Designing a nanobody against bacterial 3-deoxy-7-phosphoheptulonate synthase

The target was a bacterial 3-deoxy-7-phosphoheptulonate synthase, the enzyme that begins the shikimate pathway. All structures and outcomes here came from computation, with nothing measured in an assay.

Target sequence: MEKLLVDRKNGKDIIVKVGDIVIGREEKVIISGPCAVEDEKTVMSIAGSLKKLGVHMLRGGAFKPRTSPYSFQGLKFEGLKILKECGDEFNMPIVSEVMDARDLEEAYDYIDMIQIGSRNMYNYTLLKEVGKTKKPILLKRGMSATLNEWIYAAEYIMSEGNMNVVLCERGIRTFESYTRNTLDLNTVAVIKDKYRVPIIVDPSHATGFREYVKPMSLASIAAGADGLIIESHINPDNAISDARQTINVKEMKEIIDKVKQMNKIL

Starting nanobody: EVQLVESGGGLVQPGGSLRLSCVGSGRGFRLGSSGWYRQAPGQEPEFLARISGKGFTRYADSVKGRFTISRDLAKSTVYLQMDYLKPEDTAVYYCNAFVRELEEFAWGQGTQVTVSS

A model of the two together, with the target as the first chain:
Amino acid sequence: MEKLLVDRKNGKDIIVKVGDIVIGREEKVIISGPCAVEDEKTVMSIAGSLKKLGVHMLRGGAFKPRTSPYSFQGLKFEGLKILKECGDEFNMPIVSEVMDARDLEEAYDYIDMIQIGSRNMYNYTLLKEVGKTKKPILLKRGMSATLNEWIYAAEYIMSEGNMNVVLCERGIRTFESYTRNTLDLNTVAVIKDKYRVPIIVDPSHATGFREYVKPMSLASIAAGADGLIIESHINPDNAISDARQTINVKEMKEIIDKVKQMNKIL
Amino acid sequence: EVQLVESGGGLVQPGGSLRLSCVGSGRGFRLGSSGWYRQAPGQEPEFLARISGKGFTRYADSVKGRFTISRDLAKSTVYLQMDYLKPEDTAVYYCNAFVRELEEFAWGQGTQVTVSS
């Protein structure tokens, strides 16, 4: 058996600090925000609303991976700057995706936690580059990736010296097509049992439907997830991207309240 | 109740410098994310610079290297230092700041900057 840094047998459980936020302890971390950074006014309003609910970290996409090159590609570096400004206003660390190693140097100072998106789980050049940094990494599972492939992607980052890795389960492609993806909650339990890194769950991308975000959020916490990352918006139907899976502030409050209740029992 | 008042505008020769000030006042006012914009007649407003609540700055490409935003939290004042001014910088300059008690951006009335040879 290979000696993996990520394996619980080979070290103490890892906690990941992002500013004042700690991922991997008893308190469940809630990350929320819009799918895409649209403009300063909209993101500031979302951030303020989420801060009042007790959301810990702000998310927003600035570089948007799209199937079509003609779809909205994001505000790019301007989007990162807007997201950082809004996060600073409410003392919320920000999470945003970097898709290309060439963009990492410029993006580094704006992002508190670097997201490696599902389409880039196999991008070993990017994984090695973020592994050379001290930034916390949110590593999303590839849409067709096995657990083993995902674990080795984490090992690529950790082997370069960056132990600050959080895994993110966000659903996989299966033969079932009723929802956008199939959320693999078995993997949450396995990672908590066998591996030393924290895991959070993204029920927004997993389901693709806002009406299923709450039940799959609660199921994820029950399965042992260290937190959630959820797309939310003050006006979800007018969101520039991913409107169908985006929940409103009221729904986000319901999830937070229920997670707190569950955490007292678990 | 919350007021933002710009000052420091005026007439300057090309290559000159000006320092704009924007003073915030009002009960419970705390200077948050603040920025500077300008608008020339018949044009859309242009973003220039912002400073976040924690001091992170960002600049429009058109003014990077020439303009510097700063602030004095004790005086509730944000500044825009403008160096190497060009005739193209002629505009009305506005500040804004996020007002946490209103959860909205407040705007000043503007100050005229004219750069002429």

Residues are numbered sequentially along each chain, not by an antibody scheme. The starting design sat on a largely helical, acidic face of the target. From CDR2, Arg50 and Arg58 formed salt bridges with the target's Glu40 and Glu85, and Arg58 also reached Glu78. Ser33 in CDR1 and Ser52 and Lys54 in CDR2 supplied hydrogen bonds, while Phe56 lay against the target's Lys84 and Tyr110. In CDR3, Phe98 and Phe105 covered the target's Met44, and Arg100 and Glu103 paired with its Glu89 and Lys52, respectively. Each mutant was built from, and compared with, the best design so far, called the template.

1. The first mutant combined K54V, F98L and E103W. Lys54 had touched the target's Asp88 and hydrogen-bonded to Asn91, Phe98 had packed against Met44, Glu89 and Phe90, and Glu103 had paired with Lys52. Computed against the template, the mutant was strongly negative for binding. It had no reliable pose, so its contacts could not be read. Valine lacks lysine's hydrogen-bonding group and leucine covers less surface than phenylalanine, but any of the changes could have been responsible.

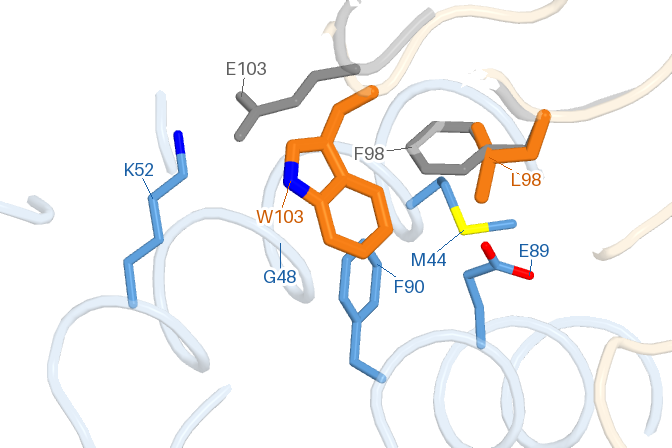
E103W and F98L overlaid on the template's pose near the target's Met44, Lys52 and Phe90, with old side chains gray, new ones orange and target residues blue. In every panel, a dashed line is a polar contact in that particular model; the text follows the consensus of the predictions, so the two can differ.

2. Next came S33T and F56G. Ser33 had hydrogen-bonded to the target's Glu85 and, through the backbone, to Glu89, while Phe56 had rested on Lys84 and Tyr110. The predicted effect on affinity was very detrimental, and the mutant's placement was uncertain. Threonine keeps a hydroxyl whereas glycine removes the whole ring, which made F56G the likelier, though unproven, cause.

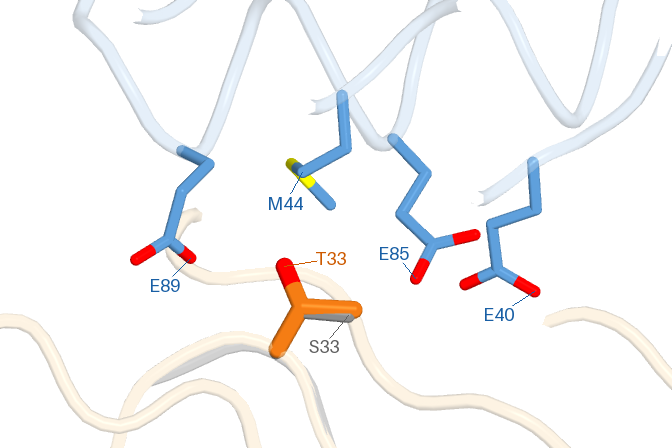
S33T overlaid on the template's pose, with the target's Glu40, Met44, Glu85 and Glu89.

3. S33Y and S52N replaced two serines that touched the target's Glu85, with Ser52 also hydrogen-bonding to Asp88. The pair was evaluated for binding, and the prediction was unfavorable. No dependable pose emerged. Both replacements are larger than serine and may have crowded the area around Glu85.

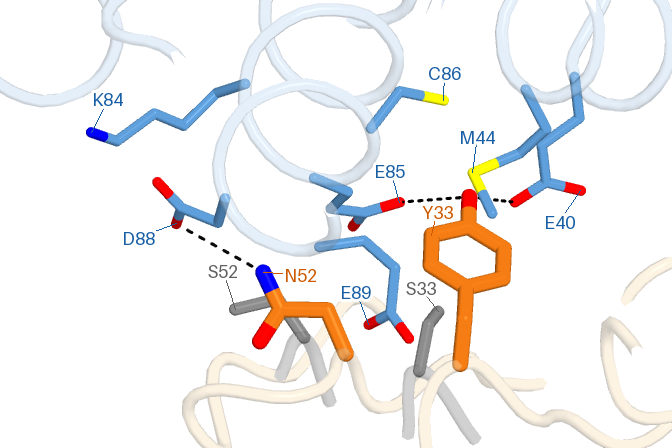
S33Y and S52N near the target's Glu85, Asp88 and Glu89.

4. This mutant carried S33N and F98Y, altering the serine bonded to the target's Glu85 and the ring lying on Met44, Glu89 and Phe90. There was reason to expect binding that was neither stronger nor weaker, and the template stayed. Asn33 kept the backbone bond to Glu89 and touched Met44 in place of Glu85, while Tyr98 retained the ring's partners. The binder's Arg50 lost its salt bridge to Glu85 as Arg58 packed closer to that residue. These exchanges may have roughly canceled.

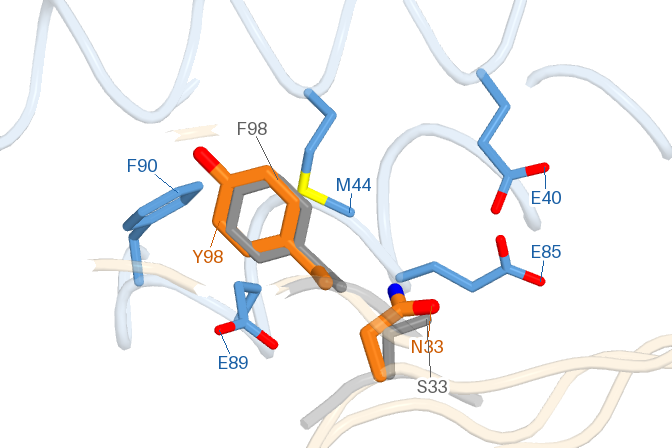
S33N and F98Y with the target's Met44, Glu85, Glu89 and Phe90.

5. R100Q replaced the arginine that had formed a salt bridge with the target's Glu89. Once it was introduced, the modelled interaction strengthened greatly, and this mutant became the template. Gln100 hydrogen-bonded to both the side chain and the backbone of Glu89, and packed against that residue and Phe90. The shorter, neutral amide apparently fitted here more closely than arginine. Even on an acidic surface, well-placed hydrogen bonds and packing can be worth more than an opposite charge.

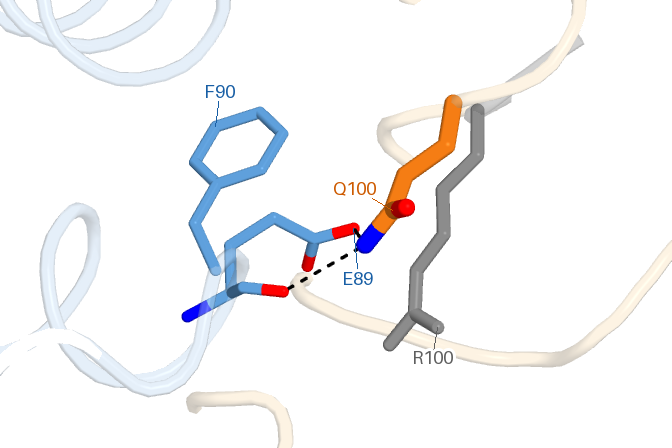
R100Q beside the target's Glu89 and Phe90.

6. S33A and F56K changed the serine bonded to the target's Glu85 and the phenylalanine that, in this template, packed on Lys84. The predicted binding call was a large loss, with no trustworthy pose. Alanine gives up the hydroxyl, and a lysine at 56 could be repelled by the target's Lys84. Their contributions could not be separated.

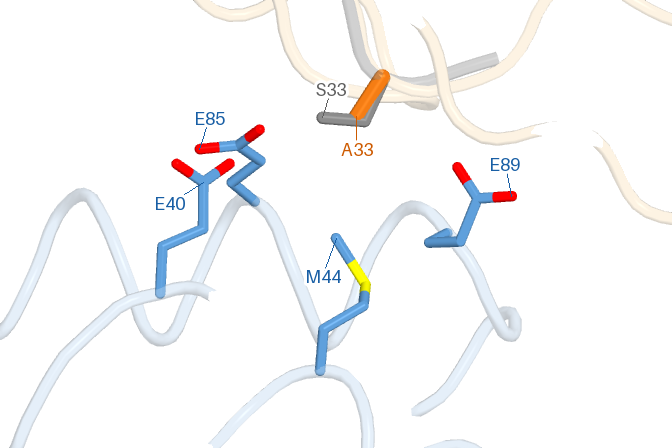
S33A overlaid on the template's pose, near the target's Glu85 and Glu89.

7. S33L was made alone, at the serine that contacted the target's Glu85 and Glu89. Computed against the template, it was flat for binding and was not kept. Leu33 lost the hydrogen bond to Glu85 but still packed there and preserved the backbone bond to Glu89. Elsewhere on the binder, Arg58 gained packing on Glu85, while Arg50 lost packing on Glu40 and Phe105 on Met44. The serine hydroxyl therefore seemed dispensable, which pointed toward position 56 as the trouble in mutants 2 and 6.

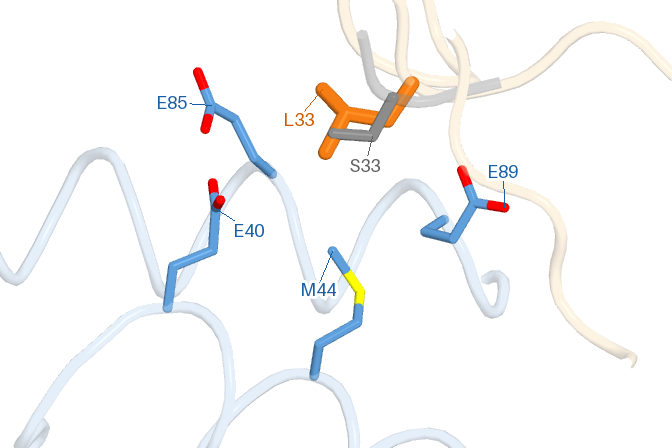
S33L among the target's Glu40, Met44, Glu85 and Glu89.

8. S52G was paired with R58N. Ser52 had hydrogen-bonded to the target's Asp88, and Arg58 had bridged Glu40, Glu78 and Glu85 while lying along Lys81. The expected effect on affinity was severely detrimental, and the binder could not be placed with confidence. Asparagine has neither the charge nor the reach to span those glutamates, although losing the serine's bond may also have mattered.

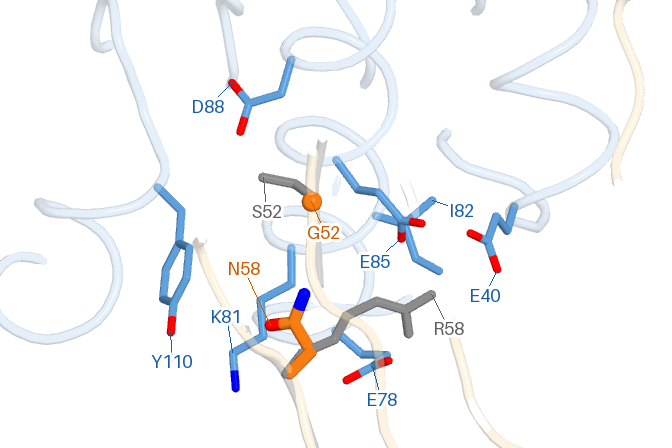
R58N and S52G overlaid on the template's pose, with the target's Glu40, Glu78, Glu85 and Asp88.

9. G53R, R58K and F98T came together. Gly53 had only grazed the target's Asp88, Arg58 had engaged the glutamate cluster, and Phe98 had covered Met44 and Phe90. When the mutant was evaluated for binding, the computed call was highly unfavorable. Its pose was unresolved. Plausibly, threonine was too small for the hydrophobic patch, or lysine's amine could not replace arginine's broad guanidinium group.

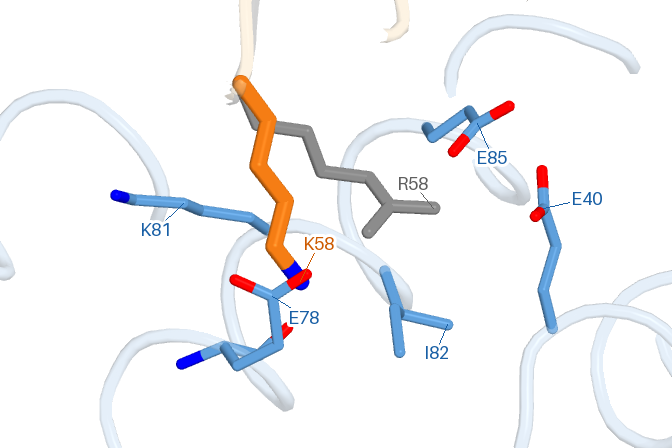
R58K overlaid on the template's pose, facing the target's Glu40, Glu78 and Glu85.

10. This mutant combined S33D, K54Y and R58K. Ser33 and Arg58 had both contacted the target's Glu85, while Lys54 had touched Asp88 and bonded to Asn91. There was reason to expect much weaker binding, and no convincing pose was found. Aspartate would bring a negative charge close to Glu85 and Glu89, and tyrosine would remove a positive one near Asp88. Either could have compounded the change at 58.

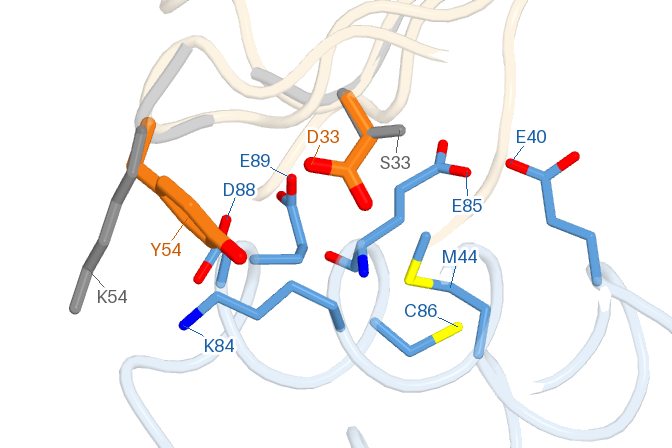
K54Y and S33D overlaid on the template's pose, near the target's Glu85, Asp88 and Glu89.

11. L102T and E103L altered neighbors in CDR3. Leu102 had made no consistent target contact, and Glu103 had formed a salt bridge with the target's Lys52. Once both were introduced, the predicted interaction strengthened greatly, making this the new template. Thr102 stayed clear of the target, while Leu103 packed against Gly48, Lys52 and Phe90. A like-charge approach between the binder's Lys64 and the target's Lys81 also disappeared. Leucine probably extended the hydrophobic contact, using the room beside Gly48, though the two changes were never tested separately.

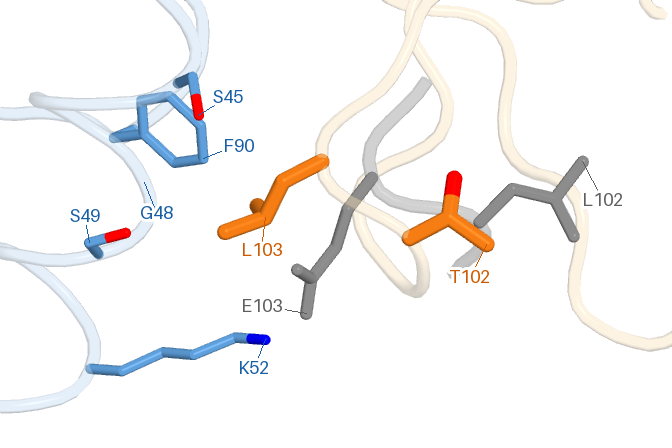
E103L and L102T with the target's Gly48, Lys52 and Phe90.

12. G32Y, S34N and Q100W followed. Gly32 and Ser34 had just brushed the target's Glu89 and Glu85, respectively, and Gln100 had bonded to Glu89 and touched Phe90. The modelled binding call was a large loss, without a credible pose. Tryptophan probably could not reproduce the amide's hydrogen bonds, and the added bulk in CDR1 may have disturbed the fit.

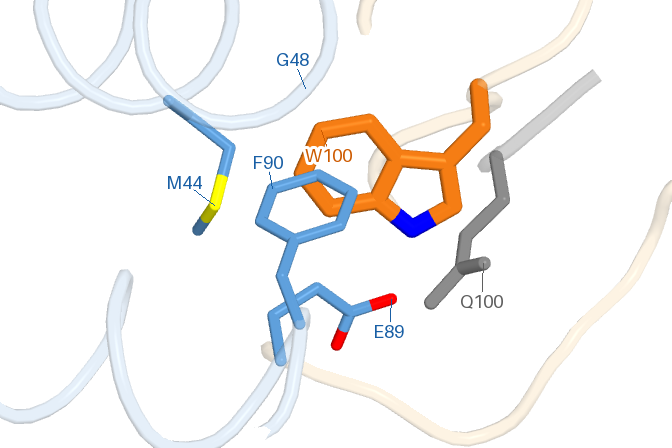
Q100W overlaid on the template's pose, beside the target's Glu89 and Phe90.

13. R30I, G53K and T57E changed residues with little part in the interface. Arg30 and Thr57 had no lasting contacts, and Gly53 had lightly touched the target's Asp88 and Glu89. Computed against the template, the mutant was positive for binding, and all three changes were carried forward. Lys53 packed on Glu89, while Ile30 and Glu57 remained out of contact. A positive side chain suits this acidic edge, but no salt bridge appeared, and indirect effects of the other changes could not be excluded.

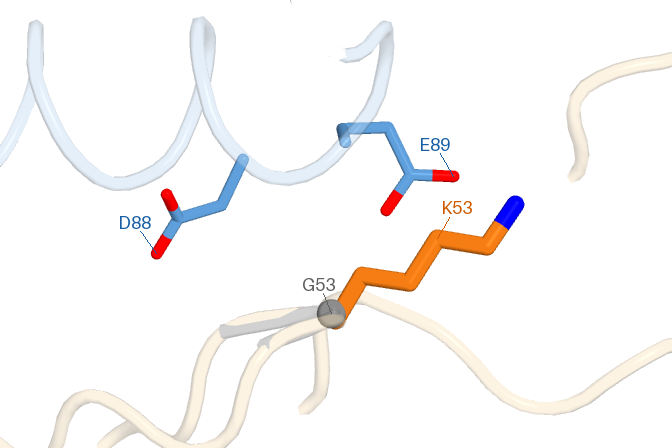
G53K near the target's Asp88 and Glu89.

14. K54G, F56L and R58K all fell in CDR2. Lys54 had contacted the target's Asp88 and Asn91, Phe56 had packed on Lys81, Lys84 and Tyr110, and Arg58 had bridged Glu40, Glu78 and Glu85. The predicted effect on affinity was strongly detrimental. Gly54 lost the bond to Asn91 and scarcely reached Asp88, and Leu56 lost Lys81. Lys58 still lay along Lys81 but made none of the salt bridges. This suggested that positive charge alone was insufficient at 58, although all three changes removed contacts.

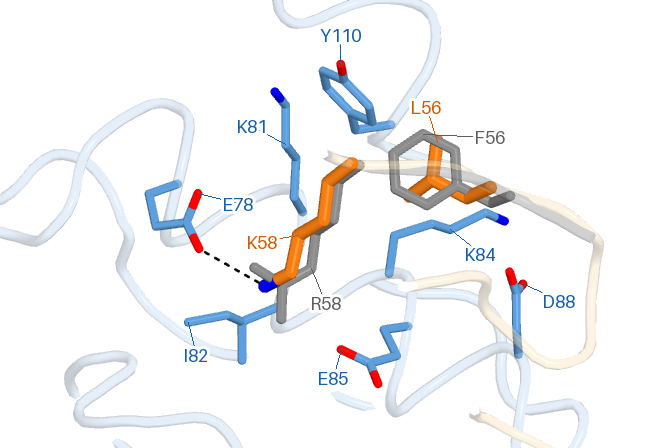
R58K and F56L with the target's Glu78, Lys81, Lys84, Glu85 and Tyr110.

The best design was mutant 13, carrying R30I, G53K, T57E, R100Q, L102T and E103L. It had a confidently modelled interface and was predicted to bind far better than the starting nanobody.

Final sequence: EVQLVESGGGLVQPGGSLRLSCVGSGRGFILGSSGWYRQAPGQEPEFLARISKKGFERYADSVKGRFTISRDLAKSTVYLQMDYLKPEDTAVYYCNAFVQETLEFAWGQGTQVTVSS

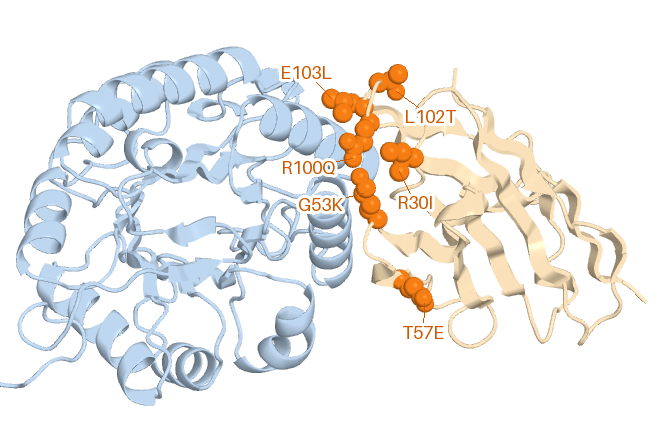
The final complex, with the target pale blue, the binder pale orange and side chains that differ from the start shown as orange spheres.

For this target, the predictions favor a binder that serves both an acidic cluster and the adjoining hydrophobic patch. On the acidic side, they favor arginines at 50 and 58 facing the target's glutamates, Ser52 and Lys54 bonding to its Asp88 and Asn91, and Phe56 against its Lys81, Lys84 and Tyr110. Lysine at 53 may add to this. Around the target's Met44, Gly48 and Phe90, they favor aromatic rings at 98 and 105 and leucine at 103. Glutamine at 100, bonding to the target's Glu89, has the most direct support, while position 33 tolerates serine, leucine and apparently asparagine.

The predictions argue against replacing Ser52, Lys54, Phe56 or Arg58, shrinking the ring at 98, or placing an acid at 33 or tryptophan at 100, though each warning rests on mutants with several changes. They also discourage keeping every salt bridge on principle, since both large predicted gains came in mutants that gave one up for a neutral side chain packing on Phe90.